# An antibody Fv against a Bacteroidota arsenate reductase

The surface this Fv covered on the glutaredoxin-dependent arsenate reductase from Bacteroidota was a patch of loops and helices, rich in lysine and arginine and interspersed with prolines and acidic residues. All structures and binding changes described here were computed, not measured.

Target: MVVYHNPKCRKSRAGLEYVRKHDPSATVVEYIREGISPEEVKKLISMLGIRPVELVRTQEDYYRENLKDTHPSDEEWYHILAENPRLIRRPVVVSNGKAVIADPPEKAGIFFNNQ

Starting design: VH: QVQLPESGPRLVKPSETLSLTCSVSGESIDDDDGDWTWIRQHPGKGLEWIGNILNYGFTYYSPSLKTRLTISIDTSKNQFYLRLNSATAADTAVYYCARFLDPLELESDDWEEGNVWGQGTTVTVSS VL: DIVMTQSPLSLPVTPGEPASISCRSSQSLYYEGGMTFLDWYLQKPGQSPQLLIYLVSIRFSGVPDRFSGSGSGTYFTLKISRVEAEDVGVYYCMQDLTSPYTFGQGTKVEIK

Modelled complex:
């Protein structure tokens, strides 16, 4: 399992803790520090099965000031999120071509609770 | 400017329920960044974290209080609440509500006020 | 639970003198990826607590540079290079690593 993680974010830490209780070998991508490409954003959105705007933290001032009354295309969203990774909801948990936003942490339970 | 006044009864009888309201102004509690938090300070002692709630209703509770404790939120009223059942004299304290931010948000220009606390309300549990 | 222990609990000072407060945690506050979740608060007389320092050493916006934090693992220090009259109050360390989030007992700084 892979967790897209921001250590400065309590919600992200809580989600990773939940995942590691069930899969101690889960790996981490610190996508803000490491960077994230538009292609990787597209991949996450596809695996999540959501529209790009549903991955966006709409409480961010960048969103409110620059994006709120706009209608970016999907391709534009991939670039916006790659250039402004603080906007990305976290943590994102990826397993076997599927993804979930583990906020609250128990949403990642779909990867474990069918046992 | 964010303000978090606490309100509720200042005197509670033993075995009754301690109930407080935090009324948030200057910011919507429907924003996803804050931990909406209750903290208390016992007479002559330090600070004790009670618990917090996220805007979608998920809660974290102090284990020592968990069996008596309910924290709830009403985003339409911009309020969150503390309910502590079976009060005892040990629950006598100043109660604060607060908005806690994580380091990501504390570094941001978006959150100039940082962690914001109410002024506190004294609750006495006595017969 | 992570127990936070402060020393001293009472610290009389003369204005212009340095002051130093220590805080110990019962477990390491280090988080993978290089952060340590230790904060410092000041509660001035008659006021609510206010954040001074987060992540061990980062001053919150508007906090004077006479305040500095240091430490790692389980041992941390808050220093005031030259105490001013407005610095009186109770100082708390707090761990922000994991719930239940816990505070030290407080250190009362007062003018002697």
């Amino acid at each position: 399992m892979v967790v897209y993680h921001n250590p400065k974010c309590r919600k992200s830490r809580a989600g990773l803790e939940y995942v590691r209780k069930h899969d101690p070998s889960a790996t981490v991508v610190e996508y803000i520090r490491e960077g994230i490409s538009p292609e990787e954003v597209k991949k996450l959105i596809s695996m999540l099965g959501i529209r790009p705007v549903e991955l966006v933290r709409t409480q961010e001032d960048y969103y409110r000031e620059n994006l709120k009354d706009t209608h970016p295309s999907d391709e534009e969203w991939y670039h916006i999120l790659a250039e402004n990774p603080r906007l990305i909801r976290r943590p994102v948990v990826v397993s076997n071509g599927k993804a979930v936003i583990a906020d609250p942490p128990e949403k990642a339970g779909i990867f474990f609770n069918n046992q | 400017q964010v303000q978090l006044p606490e309100s509720g009864p200042r005197l509670v009888k033993p075995s009754e329920t301690l109930s407080l309201t935090c009324s948030v102004s200057g910011e919507s509690i429907d924003d996803d960044d804050g931990d909406w938090t209750w903290i208390r300070q016992h007479p002559g002692k330090g600070l004790e974290w009670i618990g917090n709630i996220l805007n979608y209703g998920f809660t974290y509770y102090s284990p020592s209080l968990k069996t008596r404790l309910t924290i709830s939120i009403d985003t339409s009223k911009n309020q969150f609440y503390l309910r502590l059942n079976s009060a005892t004299a040990a629950d006598t304290a100043v109660y604060y509500c607060a908005r806690f931010l994580d380091p990501l948000e504390l570094e941001s220009d978006d959150w100039e006020e940082g962690n914001v606390w109410g002024q506190g309300t004294t609750v006495t549990v006595s017969s | 639970d992570i127990v936070m222990t402060q020393s001293p609990l009472s610290l009389p000072v003369t204005p212009g003198e340095p002051a130093s407060i220590s805080c110990r945690s019962s477990q390491s506050l280090y988080y993978e990826g290089g952060m340590t979740f230790l904060d410092w608060y000041l509660q001035k007389p008659g006021q609510s607590p206010q954040l001074l320092i987060y992540l061990v050493s980062i001053r919150f916006s508007g906090v004077p540079d006479r305040f500095s934090g240091s430490g790692s693992g389980t041992y941390f220090t808050l220093k005031i290079s030259r105490v001013e009259a407005e610095d009186v109050g109770v100082y708390y360390c707090m761990q922000d690593l994991t719930s239940p989030y816990t505070f030290g007992q407080g250190t009362k700084v007062e003018i002697k």

Numbering is sequential along each chain. Binder residues are marked HC (heavy chain) or LC (light chain), and unmarked residues are the target's. Each mutant was compared with its parent, the best design at the time.

## 1. HC Phe58

Consider methionine in place of HC Phe58, which lay against Pro104, Pro105 and Glu106 from CDR-H2. Relative to the parent, predicted affinity was lowered. No reliable binding mode emerged, but a flat ring probably covers these prolines better than a flexible chain.

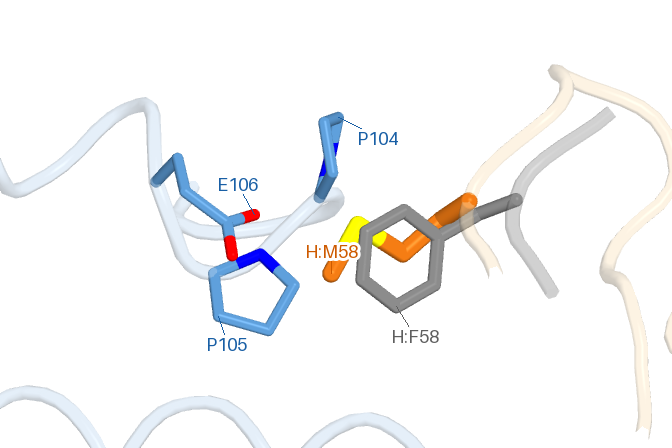
Methionine in place of HC Phe58 near Pro104, Pro105 and Glu106, with the old side chain gray, the new one orange and target residues blue. Each close-up shows one of several predicted models, with close polar atoms joined by dashes; the text follows the consensus of the predictions, so the two can differ.

## 2. HC Phe100 and LC Tyr31

This mutant had arginine in place of HC Phe100, which grazed Arg10, and methionine in place of LC Tyr31, which hydrogen-bonded to His5 and rested on His5, Pro7 and Arg13. Its interface was predicted to bind worse. Its placement was uncertain, and either repulsion from Arg10 or loss of the phenol could have been responsible.

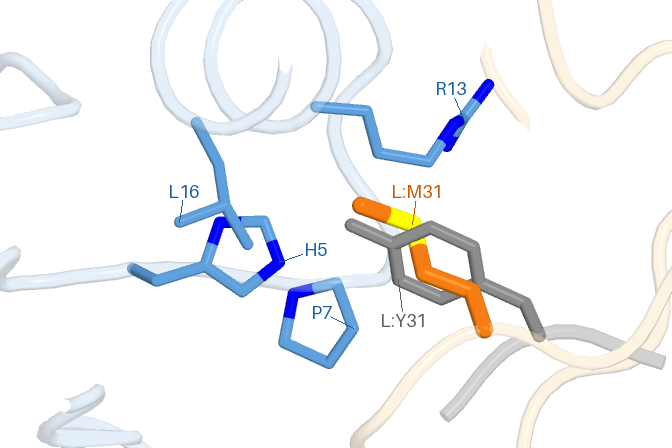
Methionine in place of LC Tyr31, with His5, Pro7, Arg13 and Leu16.

## 3. HC Asp33

HC Asp33 formed a salt bridge with Arg57 and both hydrogen-bonded to and leaned on Gln59. With glycine in its place, predicted binding was reduced. The complex was poorly defined; removing the whole side chain may have uncovered Gln59 and loosened CDR-H1.

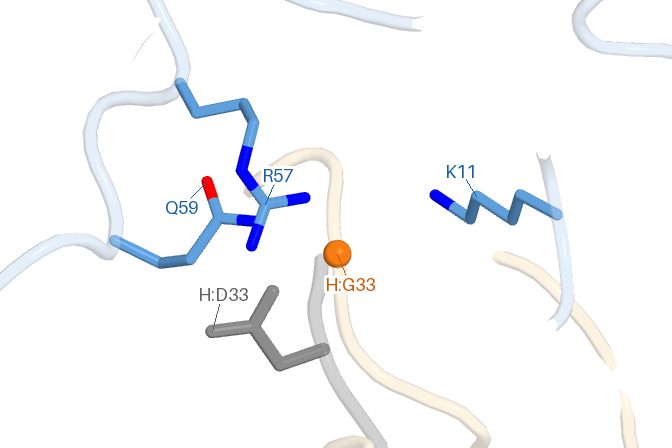
Glycine in place of HC Asp33, with Lys11, Arg57 and Gln59.

## 4. HC Phe100 and LC Gly33

Consider leucine in place of HC Phe100, at the edge of Arg10, with lysine in place of LC Gly33, which brushed Glu30. Predicted affinity fell sharply. Without a dependable model the cause stayed open: lysine may have crowded this basic surface, or the phenylalanine may have supported CDR-H3.

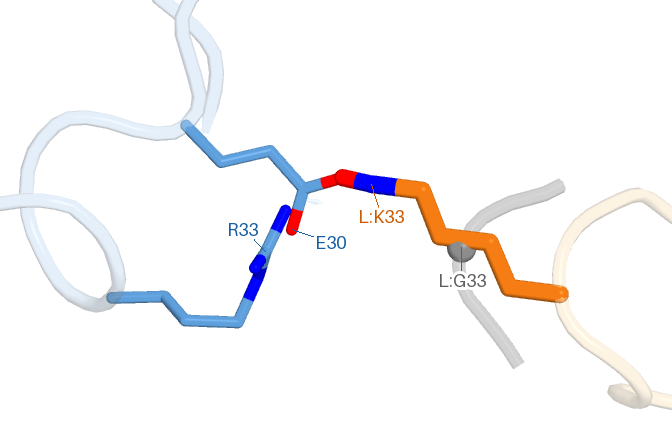
Lysine in place of LC Gly33, with the target's Glu30 and Arg33.

## 5. HC Leu104 and HC Ser108

Phenylalanine went in place of HC Leu104, which contacted Lys8 and Arg86 and hydrogen-bonded to Arg86 through its backbone. Aspartate went in place of HC Ser108, which skimmed Arg86. The mutant was predicted to bind worse. The ring only grazed Lys8 and the aspartate found no lasting partner, so losing hold of Arg86 was a likely cost.

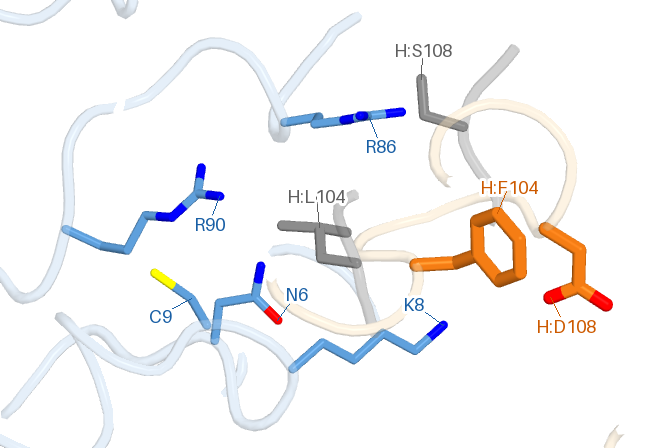
Phenylalanine in place of HC Leu104 and aspartate in place of HC Ser108, with Asn6, Lys8, Cys9, Arg86 and Arg90.

## 6. HC Asp102 and LC Phe37

HC Asp102 nestled against Lys8, Cys9 and Arg10, hydrogen-bonding to the Arg10 backbone, while LC Phe37 lay on Arg13. With tyrosine in place of the former and tryptophan in place of the latter, predicted binding was greatly reduced. No clear pose resulted. Both side chains grew, so either may have overfilled its space.

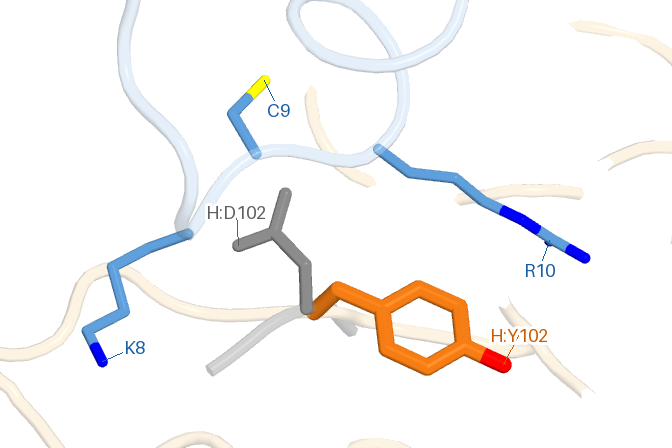
Tyrosine in place of HC Asp102, with Lys8, Cys9 and Arg10.

## 7. HC Tyr56

Consider tryptophan in place of HC Tyr56, which hydrogen-bonded to Asp103 and covered Asp103 and Pro104. Predicted affinity was much lower. The Fv could not be placed reliably, but the bulkier indole probably could not reproduce the phenol's fit and hydrogen bond.

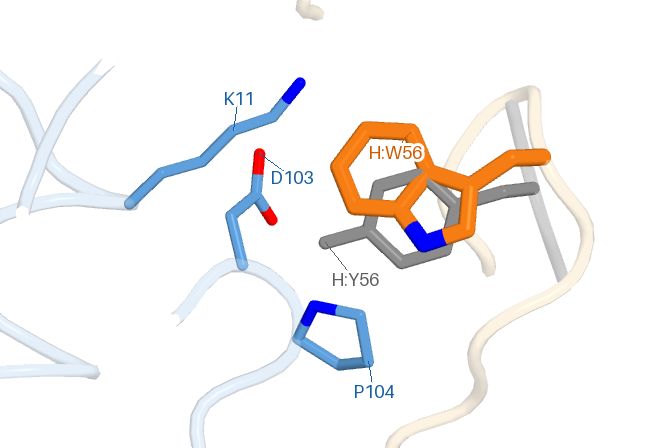
Tryptophan in place of HC Tyr56, with Lys11, Asp103 and Pro104.

## 8. HC Tyr56 and LC Phe37

Tryptophan in place of HC Tyr56, the partner of Asp103, was paired with isoleucine in place of LC Phe37, the ring on Arg13. This interface was predicted to bind far worse, and its geometry was unresolved. Tryptophan alone had caused a large drop, so little could be learned about the isoleucine.

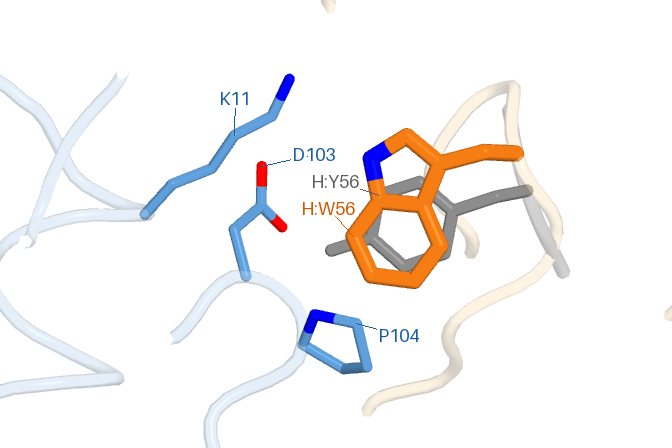
Tryptophan in place of HC Tyr56 in the double mutant, with Lys11, Asp103 and Pro104.

## 9. HC Asp33 and LC Gly33

Serine went in place of both HC Asp33, which engaged Arg57 and Gln59, and LC Gly33, beside Glu30. Following these substitutions, predicted binding was enhanced, and the mutant became the parent.

HC Ser33 gave up the salt bridge and hydrogen bond but still leaned on Gln59, while LC Ser33 touched Pro7 and hydrogen-bonded to Glu30. Elsewhere, HC Tyr56 bonded to the Asp103 backbone, LC Tyr101 met Arg10, and HC Asp102 left Lys8. Neither serine was tested alone, but the pair suggested that small polar side chains suited these sites and that HC Asp33's charge was dispensable.

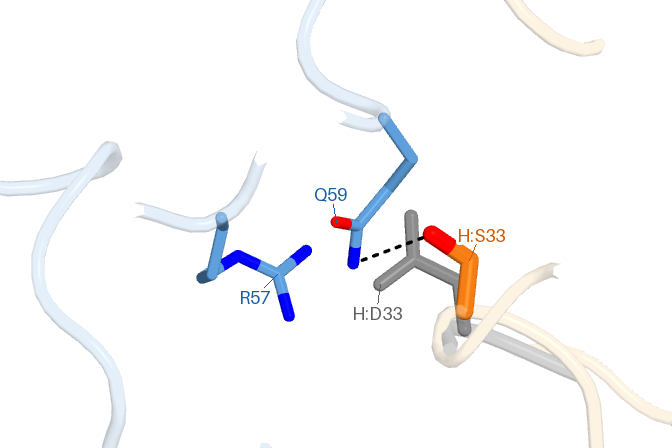
Serine in place of HC Asp33, with Arg57 and Gln59.

## 10. HC Tyr60 and LC Tyr31

Consider valine in place of HC Tyr60, which lightly touched Ala14 and Pro105, with lysine in place of LC Tyr31, on His5, Pro7 and Arg13. Predicted affinity dropped steeply, and no trustworthy pose was found. Lysine would trade a well-seated ring for positive charge beside Arg13, though the valine may have contributed.

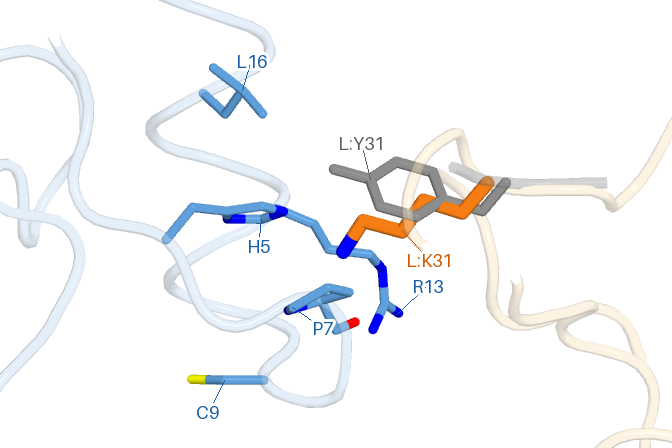
Lysine in place of LC Tyr31, laid onto the parent's pose, with His5, Pro7, Cys9, Arg13 and Leu16.

## 11. HC Tyr56 and HC Ser108

This mutant had proline in place of HC Tyr56, which held Asp103 and Pro104, and glycine in place of HC Ser108, near Arg86. It was predicted to bind worse. Neither new residue kept a stable contact. HC Asp102 gained Arg13 and HC Glu105 gained Lys8 and Cys9, but HC Asp31 lost Arg64, HC Leu101 lost Arg10 and HC Pro103 lost Lys8. The reshuffling apparently did not compensate for the missing phenol.

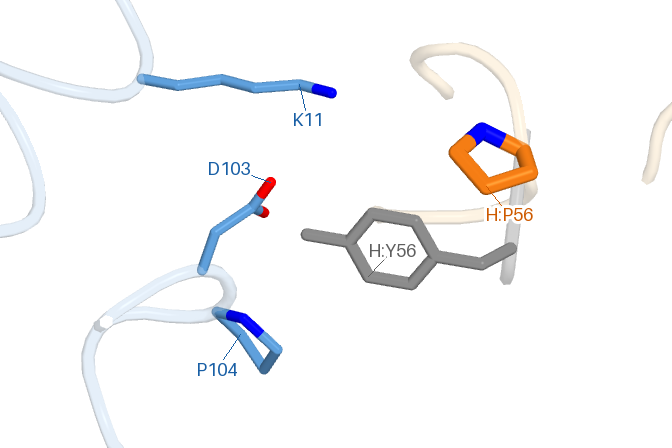
Proline in place of HC Tyr56, with Lys11, Asp103 and Pro104.

## 12. HC Asp30

HC Asp30 had no persistent contact with the target. With isoleucine in its place, predicted binding was greatly reduced and the pose became uncertain. Contacts did not explain this; the aspartate may have shaped CDR-H1 or added long-range attraction.

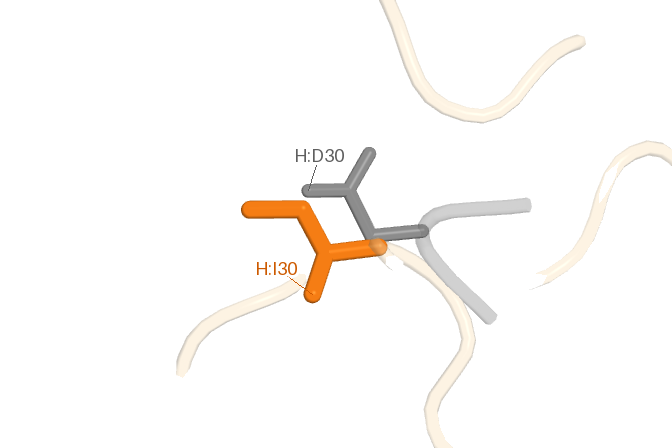
Isoleucine in place of HC Asp30, laid onto the parent's pose, with no target residue close enough to draw.

## 13. LC Ser33 and LC Tyr101

Consider aspartate in place of LC Ser33, which met Pro7 and Glu30, with phenylalanine in place of LC Tyr101, against Arg10. Predicted affinity was far lower, with no convincing pose. Aspartate may have repelled Glu30, although loss of the tyrosine hydroxyl could also have mattered.

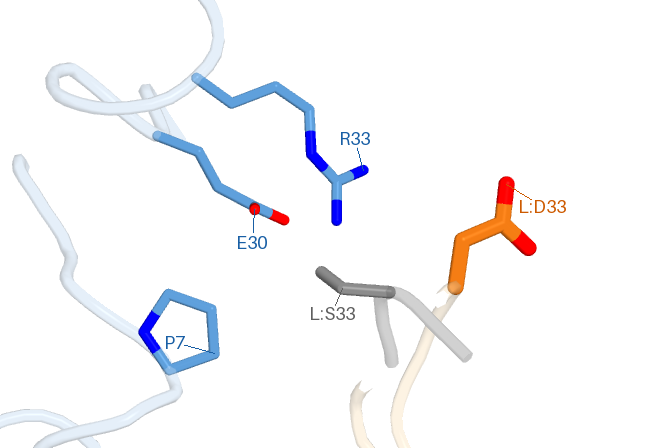
Aspartate in place of LC Ser33, with the target's Pro7, Glu30 and Arg33.

## 14. HC Asp35

With serine in place of HC Asp35, a salt-bridge partner of Arg10, the interface was predicted to bind worse. Serine made no lasting contact. Although HC Glu105 gained a salt bridge to Arg90, HC Leu101's backbone bond to Arg10 disappeared, as did the links from HC Asp31 to Arg64 and HC Tyr56 to the Asp103 backbone. The charge pair probably anchored Arg10.

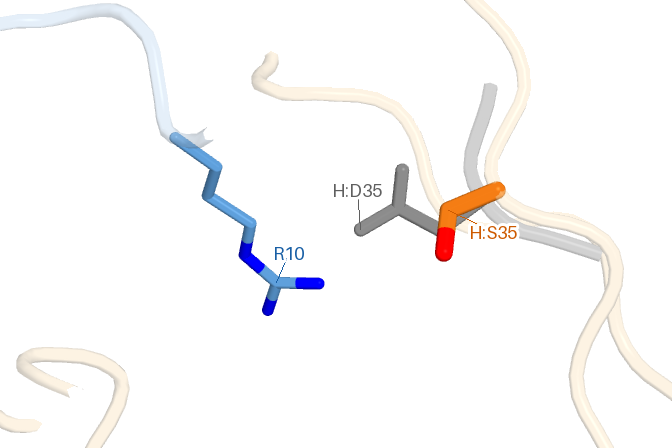
Serine in place of HC Asp35, with Arg10.

## 15. HC Leu104

HC Leu104 lay against Lys8 and Arg86. With glutamate in its place, predicted binding was enhanced, and this mutant became the parent.

Glutamate kept that packing and added salt bridges to Arg86 and Arg90, a backbone hydrogen bond to Arg86 and a hydrogen bond to Asn6. Its methylenes apparently stood in for leucine while its carboxylate met the surrounding positive charge. That seemed to outweigh the loss of backbone-mediated bonds from HC Asp32 to Lys11 and HC Tyr56 to Asp103.

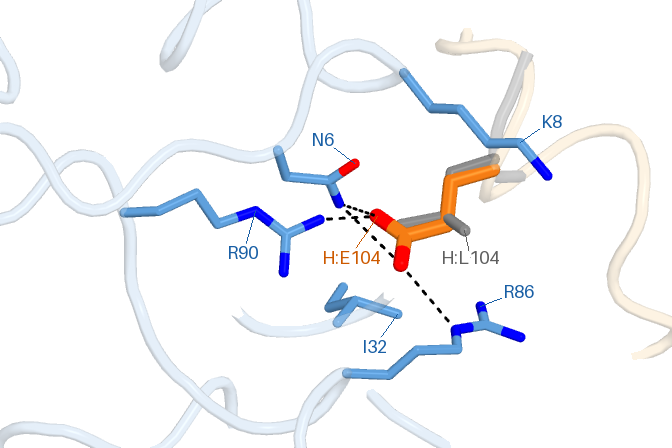
Glutamate in place of HC Leu104, with Asn6, Lys8, Ile32, Arg86 and Arg90.

## 16. HC Asp110 and LC Met35

Consider phenylalanine in place of HC Asp110, which touched Asp61 and sat near the like charges of Glu60 and Asp61, with isoleucine in place of LC Met35, on Pro7 and Lys8. Predicted affinity was raised, and both substitutions were kept.

Phenylalanine rested on Arg64, and isoleucine preserved methionine's contacts. HC Ser108 gained a hydrogen bond to Asp61, while HC Glu107 stopped packing against Lys8 but kept its salt bridge. Relief of repulsion was a plausible cause, though neither substitution was isolated.

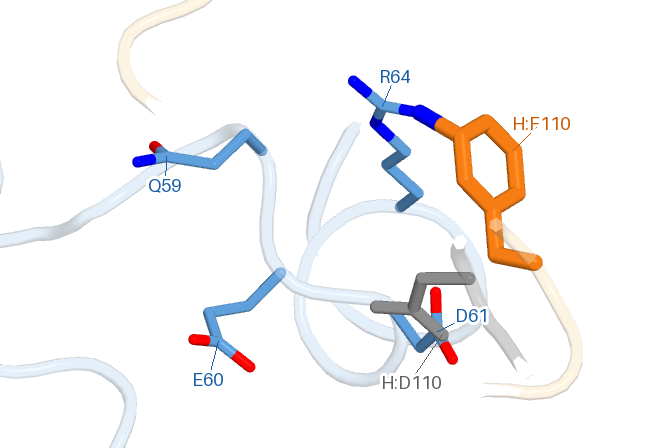
Phenylalanine in place of HC Asp110, with Gln59, Glu60, Asp61 and Arg64.

## The resulting design

The best design overall carried HC Ser33, HC Glu104, HC Phe110, LC Ser33 and LC Ile35. It was predicted to bind far better than the start, with a confidently modelled interface.

Final design: VH: QVQLPESGPRLVKPSETLSLTCSVSGESIDDDSGDWTWIRQHPGKGLEWIGNILNYGFTYYSPSLKTRLTISIDTSKNQFYLRLNSATAADTAVYYCARFLDPEELESDFWEEGNVWGQGTTVTVSS VL: DIVMTQSPLSLPVTPGEPASISCRSSQSLYYESGITFLDWYLQKPGQSPQLLIYLVSIRFSGVPDRFSGSGSGTYFTLKISRVEAEDVGVYYCMQDLTSPYTFGQGTKVEIK

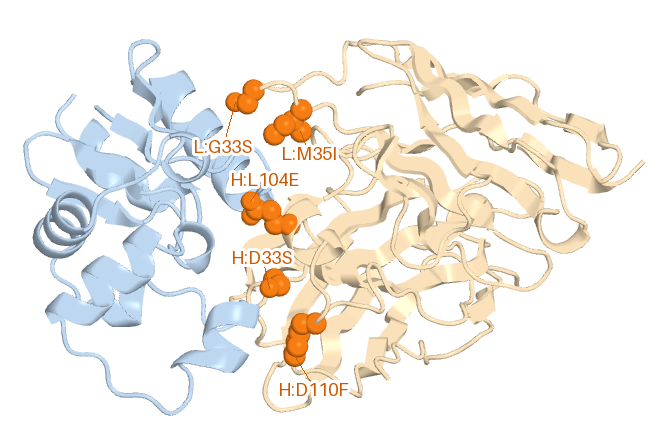
The final complex, with the target pale blue, the binder pale orange and side chains that differ from the start as orange spheres.

## What the predictions favored

The predictions favored carboxylates aimed at the basic patch, most clearly HC Asp35 at Arg10 and HC Glu104 at Arg86 and Arg90. In the final model, HC Asp102 and LC Asp96 also paired with Arg10, and other acids met Lys8, Lys11, Arg20, Arg57 and Arg64.

They also favored keeping HC Tyr56 and HC Phe58 over the stretch from Asp103 to Glu106. Paired substitutions gave weaker support for LC Tyr31 on His5 and Pro7, LC Phe37 on Arg13, serines facing Gln59 and Glu30, and hydrophobic side chains at HC 110 and LC 35.

They argued against glycine at HC 33 and isoleucine at HC 30, despite that position's lack of contacts. More tentatively, they discouraged extra bulk at HC 102, added positive charge near the arginines, and carboxylates crowding Glu30, Glu60 or Asp61.